# Side-chain changes in a minibinder against the Pam3 gp18 domain protein

## The starting design

The target was a cyanophage baseplate Pam3 plug gp18 domain-containing protein from Enterobacterales, possibly one domain of it. The binder was a helical miniprotein of 70 residues.

Target sequence: MQFNEIPLSPDNQQFRVLLGDTTYTLRIIWRDAAGWIMDVMDSGGAALLSGVPLLTGVNLLRQYPQLGIDGALVVATDKGAPDEPTKTNLGTYSHLIFVQE

Starting binder: MEEVIKEAREQIKEFKELGKTNEDAKFFYRISKRNFKDALEKVKDPAELARLLRILAIMNSQALKRLKSQ

Predicted starting complex, target first:
């Protein structure tokens, strides 16, 4: 129906988020060589998906249809910013977006 | 504003053409067309509309860049 930005900050963070009809826990951690990495857990903390880099131009959930998430997670960076989130620009010049079908 | 709208329409057209043979492009065609339409029809605040269209344009540009480099 629409897309919604998931607010982020340039900090290691963990928070609950509603994706479609189901609440998940997202963990976003900076790893020096790999950049910002996303983990997805269910509401009880069980790992569902680990080690997903925040790359632009792709549905981050593309290879995980078994999770049953009815939508996509997409990263976009502002015009003039690098083509992937940097350590310091997460949430300000780079954005995580949930796109519902 | 008119320039951003024109850009969005051109990007959606590119996704349509690429989507004939590429499932990722077909996905971006579907979501971009719907979200562009929804933004124009439902968002009343011009500043919010401009923000959403800018984000859509950036997302589409990066997706097209990736698709064309495959």
């Amino acid at each position: 129906m629409q897309f919604n930005e998931i607010p982020l900050s340039p900090d290691n963070q963990q928070f609950r988020v509603l994706l479609g009809d189901t609440t998940y826990t997202l963990r976003i951690i900076w790893r020096d060589a790999a950049g910002w990495i996303m983990d997805v857990m269910d509401s009880g903390g069980a790992a569902l998906l680990s080690g997903v880099p925040l790359l632009t131009g792709v549905n981050l959930l593309r290879q995980y249809p078994q999770l049953g998430i009815d939508g996509a997670l997409v990263v976009a960076t502002d015009k003039g910013a690098p083509d992937e989130p940097t350590k310091t620009n997460l949430g300000t010049y780079s954005h995580l977006i949930f796109v519902q079908e | 504003m008119e320039e951003v709208i024109k850009e969005a329409r051109e990007q959606i057209k590119e996704f349509k053409e690429l989507g004939k043979t590429n499932e990722d492009a077909k996905f971006f065609y579907r979501i971009s067309k719907r979200n562009f339409k929804d933004a124009l029809e439902k968002v009343k605040d011009p500043a919010e509309l401009a923000r959403l269209l800018r984000i859509l344009a950036i997302m589409n540009s990066q997706a097209l860049k990736r698709l064309k480099s495959q």

All structures and binding effects described here were predicted by a model, and none is an experimental result.

The binder faced the target with helices 2 and 3. Binder N35, L52, I55 and L56 gathered around target F3, while binder F27, I31 and M59 met target strand residues A72, V99 and V74, respectively. Binder F28 and the end of helix 3 lay against the target loop around G57. Salt bridges reached target R62, D83 and E101.

## Round 1: N35→Q

Binder N35, in helix 2, rested against target F3. Lengthening it to glutamine was predicted to be harmless but no gain, so the starting design remained the running best.

Q35 touched target Q2, F3 and V99 and hydrogen-bonded to the backbone of target Q2 and Q100. The site apparently had room for a longer amide.

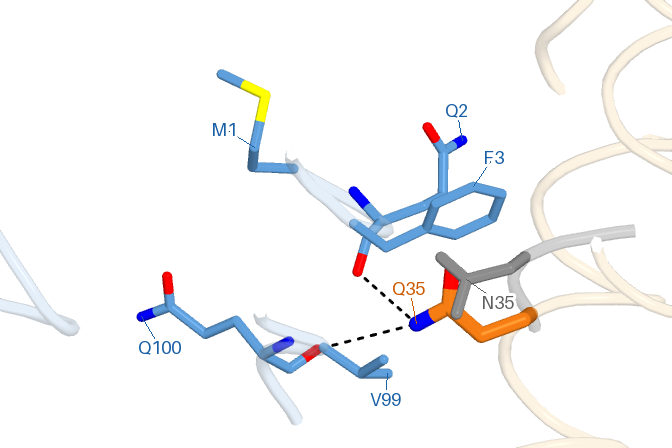
N35→Q, with the old side chain gray, the new one orange, and target M1, Q2, F3, V99 and Q100 blue. Only one of the repeated predictions is pictured each time, with dashes for its possible hydrogen bonds; some don't hold up in repeat predictions, and the text doesn't count them.

## Round 2: I55→L

In helix 3, binder I55 also contacted target F3. The leucine variant scored far above the start and became the running best.

L55 kept that contact and added target H95, while binder I58 reached target A76 and binder N35 bonded to the target Q2 backbone. Leucine branches farther from the backbone than isoleucine, which may have let the helix settle better against the strands.

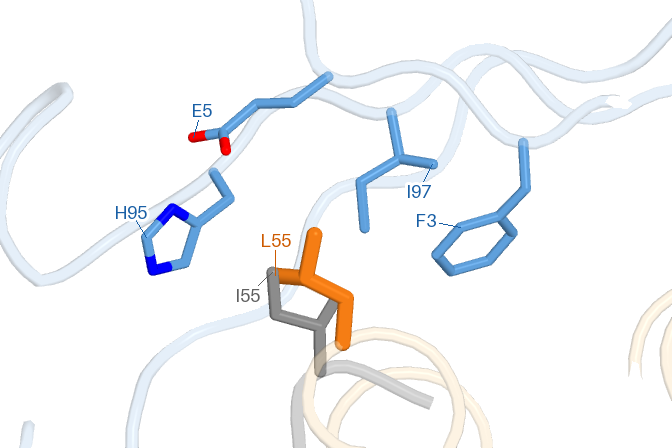
I55→L beside target F3, E5, H95 and I97.

## Round 3: L55→Y

Tyrosine replaced the new binder L55, which touched target F3 and H95. The predicted effect was strongly negative, and leucine stayed.

Y55 kept both partners, added target I97 and hydrogen-bonded to target E5, but binder D24 lost its salt bridge to target R62. The bulky ring may have won local contacts at the expense of the fit elsewhere.

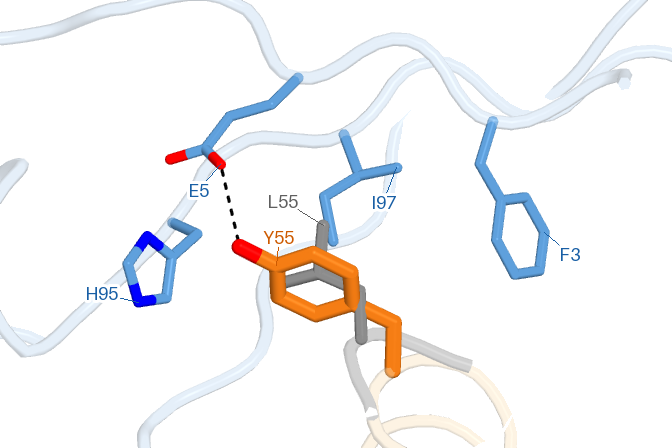
L55→Y with target F3, E5, H95 and I97.

## Round 4: F27→I

Binder F27 in helix 2 lay against target A72. With isoleucine there, the design scored far below the running best and was dropped.

I27 made no lasting contact with the target, and binder I31 lost target E101. The shorter, branched side chain probably could not span the gap that the ring had filled.

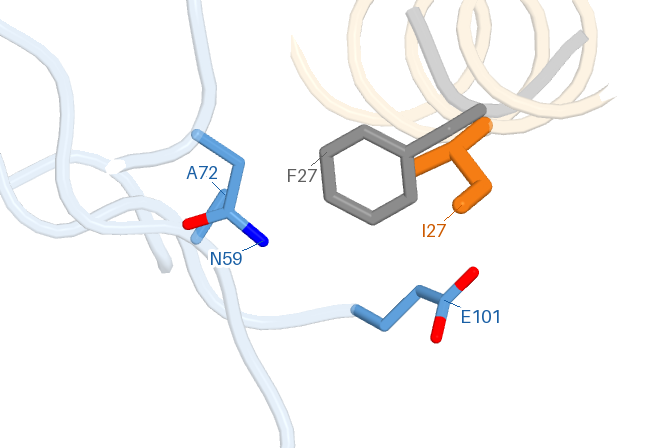
F27→I near target N59, A72 and E101.

## Round 5: N35→L

In the running best, binder N35 touched target F3 and hydrogen-bonded to the backbone of target Q2 and Q100. Leucine was predicted to be very harmful, so asparagine remained.

The variant could not be placed reliably on the target, leaving its contacts unknown. Leucine is close to asparagine in size but its side chain cannot hydrogen-bond, which suggested that the amide mattered.

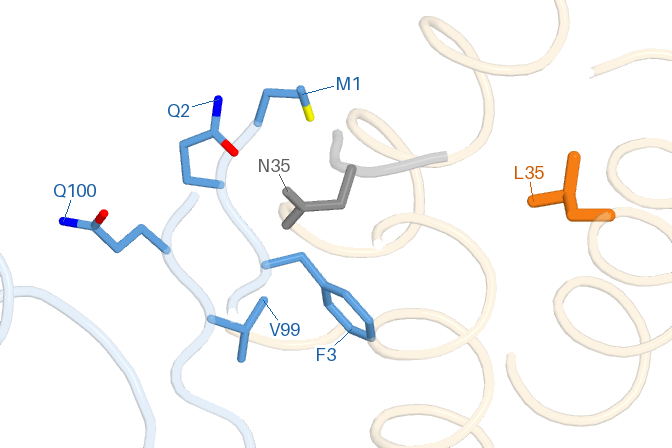
N35→L, laid onto the earlier design's pose, with target Q2, F3 and Q100.

## Round 6: F28→L

The ring of binder F28, in helix 2, met target V58 and V74. Exchanging it for leucine had a large negative predicted effect, and F28 was retained.

L28 had no consistent target partner, and the salt bridge from binder R54 to target D78 disappeared. Hydrophobicity alone seemed insufficient without the ring's reach and breadth.

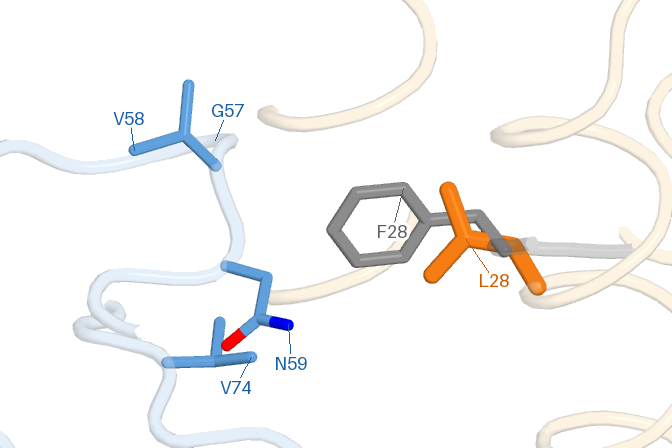
F28→L near target G57, V58, N59 and V74.

## Round 7: R34→K

Binder R34, in helix 2, leaned on the target's last residue, E101. Lysine was predicted to be helpful and joined I55→L in the running best.

K34 kept the positive charge and the contact with target E101, while binder A39 gained target M1. The slimmer side chain may have fitted better near the target's chain ends, though the contacts did not clearly explain the gain.

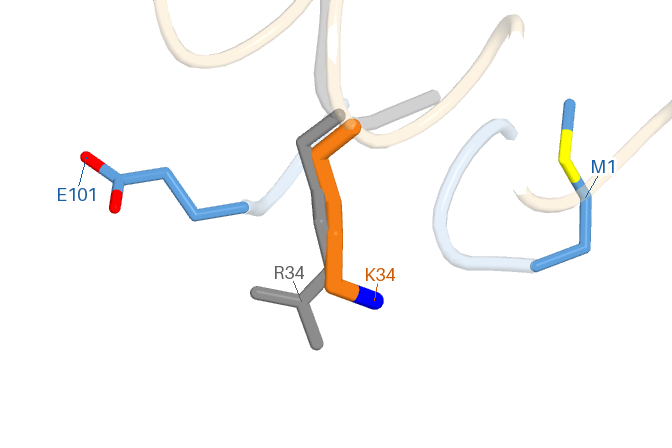
R34→K with target M1 and E101.

## Round 8: L56→V

Binder L56 was among the helix 3 residues around target F3. The valine variant scored far below the running best and was set aside.

V56 still touched target F3, but binder F28 lost target V74 and binder N35 lost its bond to the target Q2 backbone. Valine is shorter and less suited to helices, so it may have disturbed the surrounding packing.

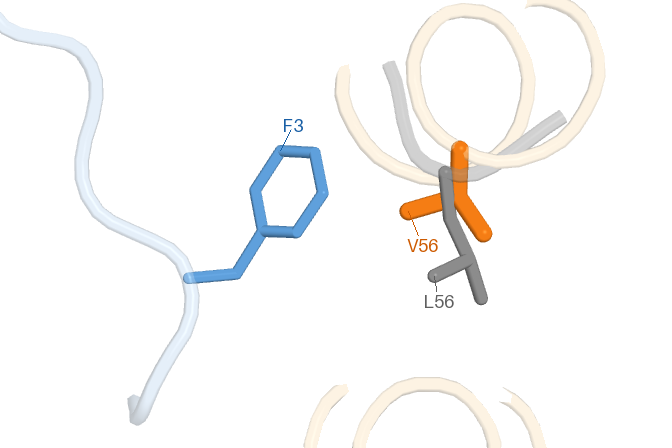
L56→V next to target F3.

## Round 9: M59→D

From helix 3, binder M59 reached target F3 and V74. The predicted effect of aspartate was strongly negative, and methionine stayed.

No trustworthy arrangement of the complex emerged. A short, charged side chain would probably leave this hydrophobic patch unfilled and be costly to remove from water.

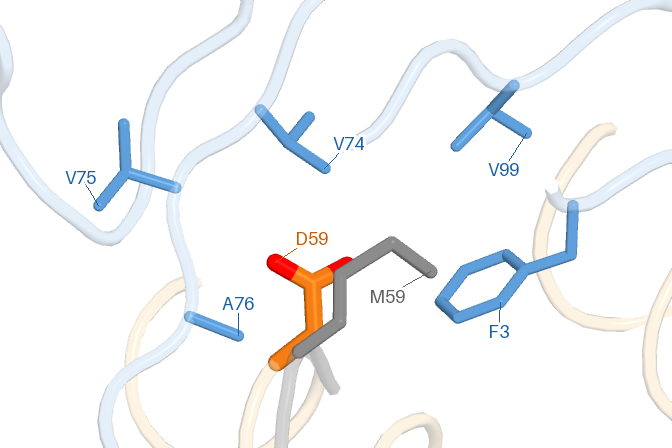
M59→D with target F3, V74, A76 and V99.

## Round 10: N35→F

Binder N35 now contacted target M1, Q2 and F3, with hydrogen bonds to the backbone of target Q2 and Q100. Phenylalanine was predicted to be very harmful and was not kept.

F35 touched only target F3, and the hydrogen bonds were gone. An aromatic neighbor for that ring apparently could not replace a polar link to the backbone.

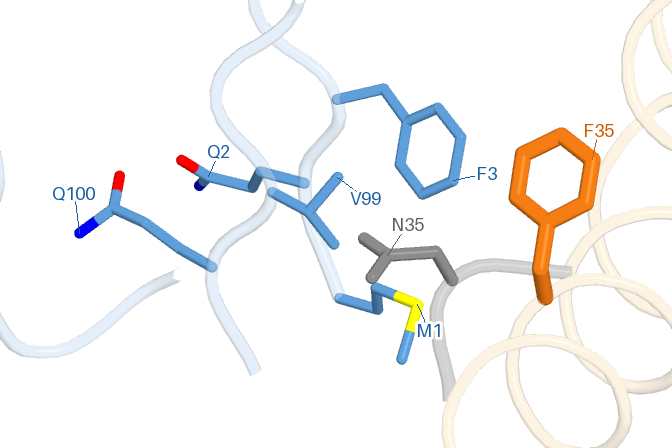
N35→F among target M1, Q2, F3, V99 and Q100.

## Round 11: I31→M

In helix 2, binder I31 sat against target V99 and E101. Methionine scored far below isoleucine, leaving the running best unchanged.

M31 retained only target V99, and binder N35 lost its bond to the target Q100 backbone. A compact, branched side chain may have supported this end of the target better than a flexible one.

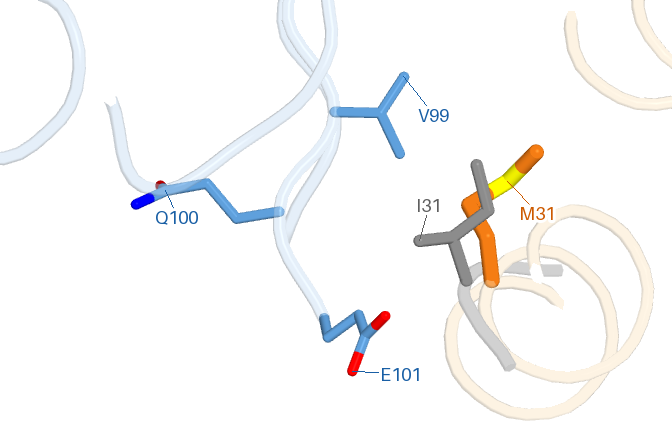
I31→M beside target V99, Q100 and E101.

## Round 12: Q62→T

Binder Q62, in helix 3, touched target T56 and hydrogen-bonded to both backbone and side chain of target T77. The predicted effect of threonine was positive, and it was carried forward with I55→L/R34→K.

T62 gave up the side-chain bond but kept the backbone bond, and it nestled against target T56, G57 and A76. Binder F28 and L55 also gained contacts, suggesting that the smaller residue allowed a closer fit.

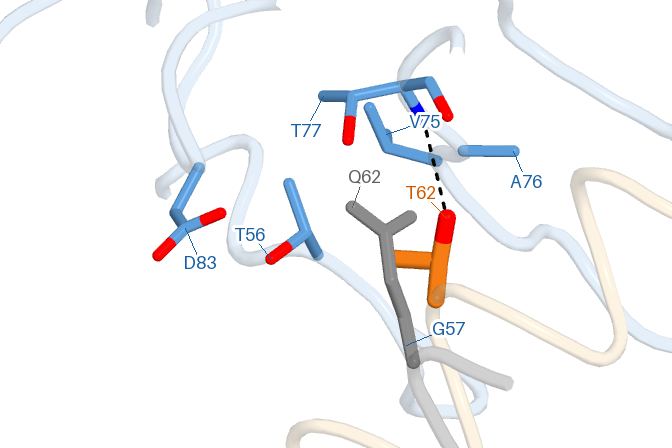
Q62→T with target T56, G57, A76 and T77.

## Round 13: L56→E

Glutamate took the place of binder L56 beside target F3. This mutation was predicted to be very harmful and was discarded.

E56 still touched target F3, but binder N35 lost its bond to target Q100, and binder L55 lost target N4 and E5. A carboxylate was probably a poor partner for the ring. As with valine, simply touching it was not enough.

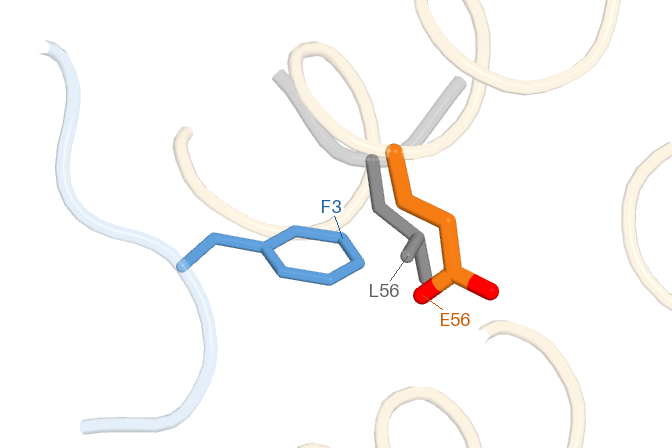
L56→E beside target F3.

## Round 14: N35→Q

Glutamine was tried again, now where binder N35 touched target F3 and bonded to the target Q100 backbone. It scored about level with the running best, which kept asparagine.

Q35 preserved both interactions and added target V99. Its tolerance in both backgrounds suggested that the amide counted for more than the exact length.

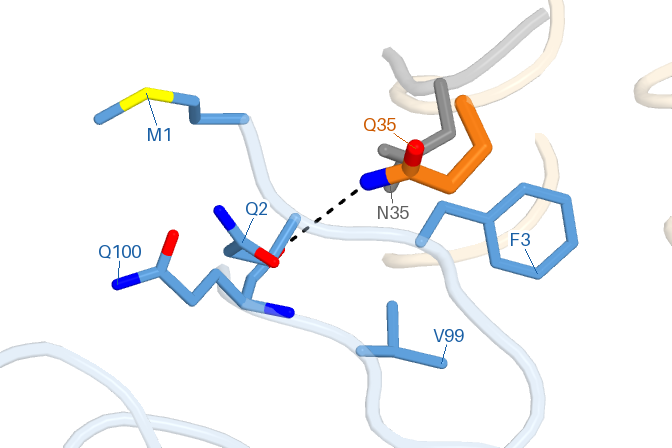
N35→Q with target F3, V99 and Q100.

## Round 15: F28→R

By this stage binder F28 covered target G57, V58 and V74. The arginine variant scored below the running best and was not adopted.

R28 found no stable contact and the binder shifted on the target, losing salt bridges to target K79 and R62. Arginine had length, but its charged tip probably did not suit this nonpolar surface.

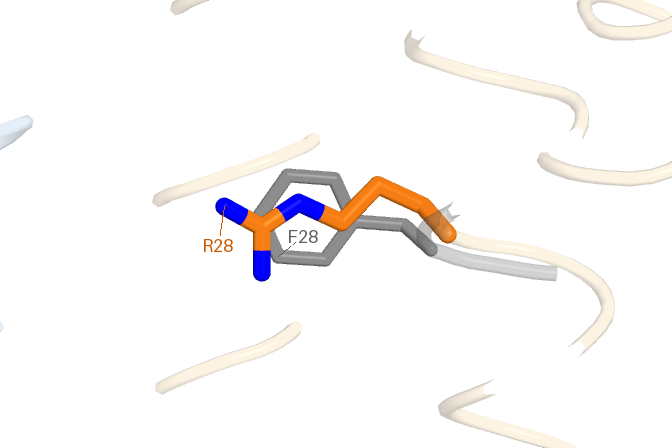
F28→R, with the old binder laid onto the new pose and no target residue near enough to draw.

## Round 16: R66→S

Near the end of helix 3, binder R66 touched target V58 and hydrogen-bonded to the target T56 backbone. Serine was predicted to be harmless, without improving on the running best, so arginine stayed.

S66 lay against target T56 and bonded to both its backbone and side chain. These interactions may have offset the loss of target V58 and of the salt bridge between binder E7 and target K79.

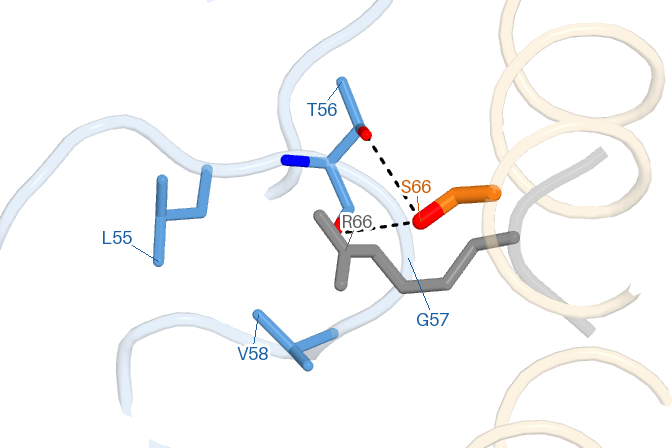
R66→S near target L55, T56, G57 and V58.

## Round 17: M59→D

Aspartate again replaced binder M59, which now contacted target I97 as well as F3 and V74. The variant scored far below the running best and was dropped.

As before, its position on the target was too uncertain to assign contacts. The likely cause was again a charge facing hydrophobic side chains.

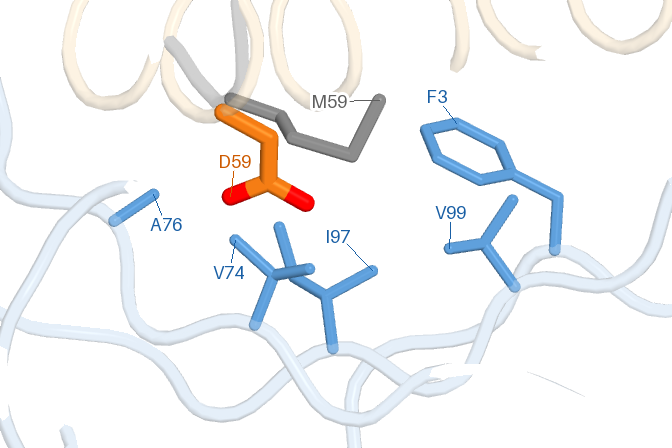
M59→D, laid onto the earlier design's pose, with target F3, V74 and I97.

## The final design

The best design overall was I55→L/R34→K/Q62→T. It scored far above the start, and its interface was predicted with confidence.

Final binder: MEEVIKEAREQIKEFKELGKTNEDAKFFYRISKKNFKDALEKVKDPAELARLLRLLAIMNSTALKRLKSQ

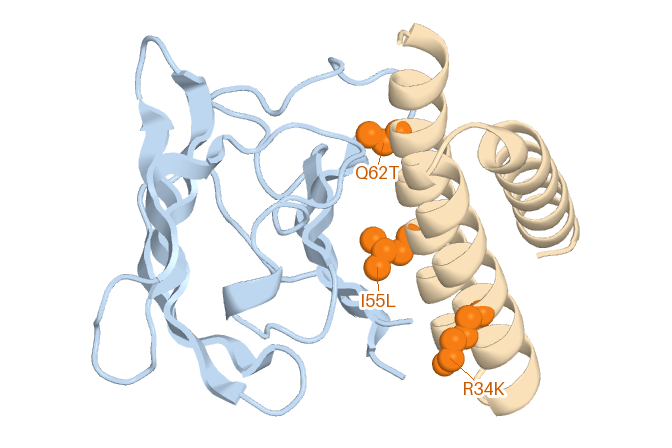
The final complex, with the target pale blue, the binder pale orange and the side chains of I55→L/R34→K/Q62→T as orange spheres.

## What this target wants from a binder

The predictions favored well-fitted hydrophobic side chains over target F3, V74 and I97: leucine at binder positions 55 and 56, and methionine at 59. On helix 2 they favored phenylalanine at 27 and 28, reaching target A72 and the loop around target V58, and isoleucine at 31 against target V99.

Polar groups were favored where they could bond to the target backbone, with an amide at binder 35 for target Q100 and threonine at binder 62 for target T77. Lysine was preferred to arginine at binder 34, while binder 66 accepted arginine or serine.

The predictions argued against charge at binder 28, 56 or 59, nonpolar residues at 35, and smaller side chains at 27, 28 or 56. They also disfavored tyrosine at 55 and methionine at 31, which suggested that shape mattered as well as hydrophobicity.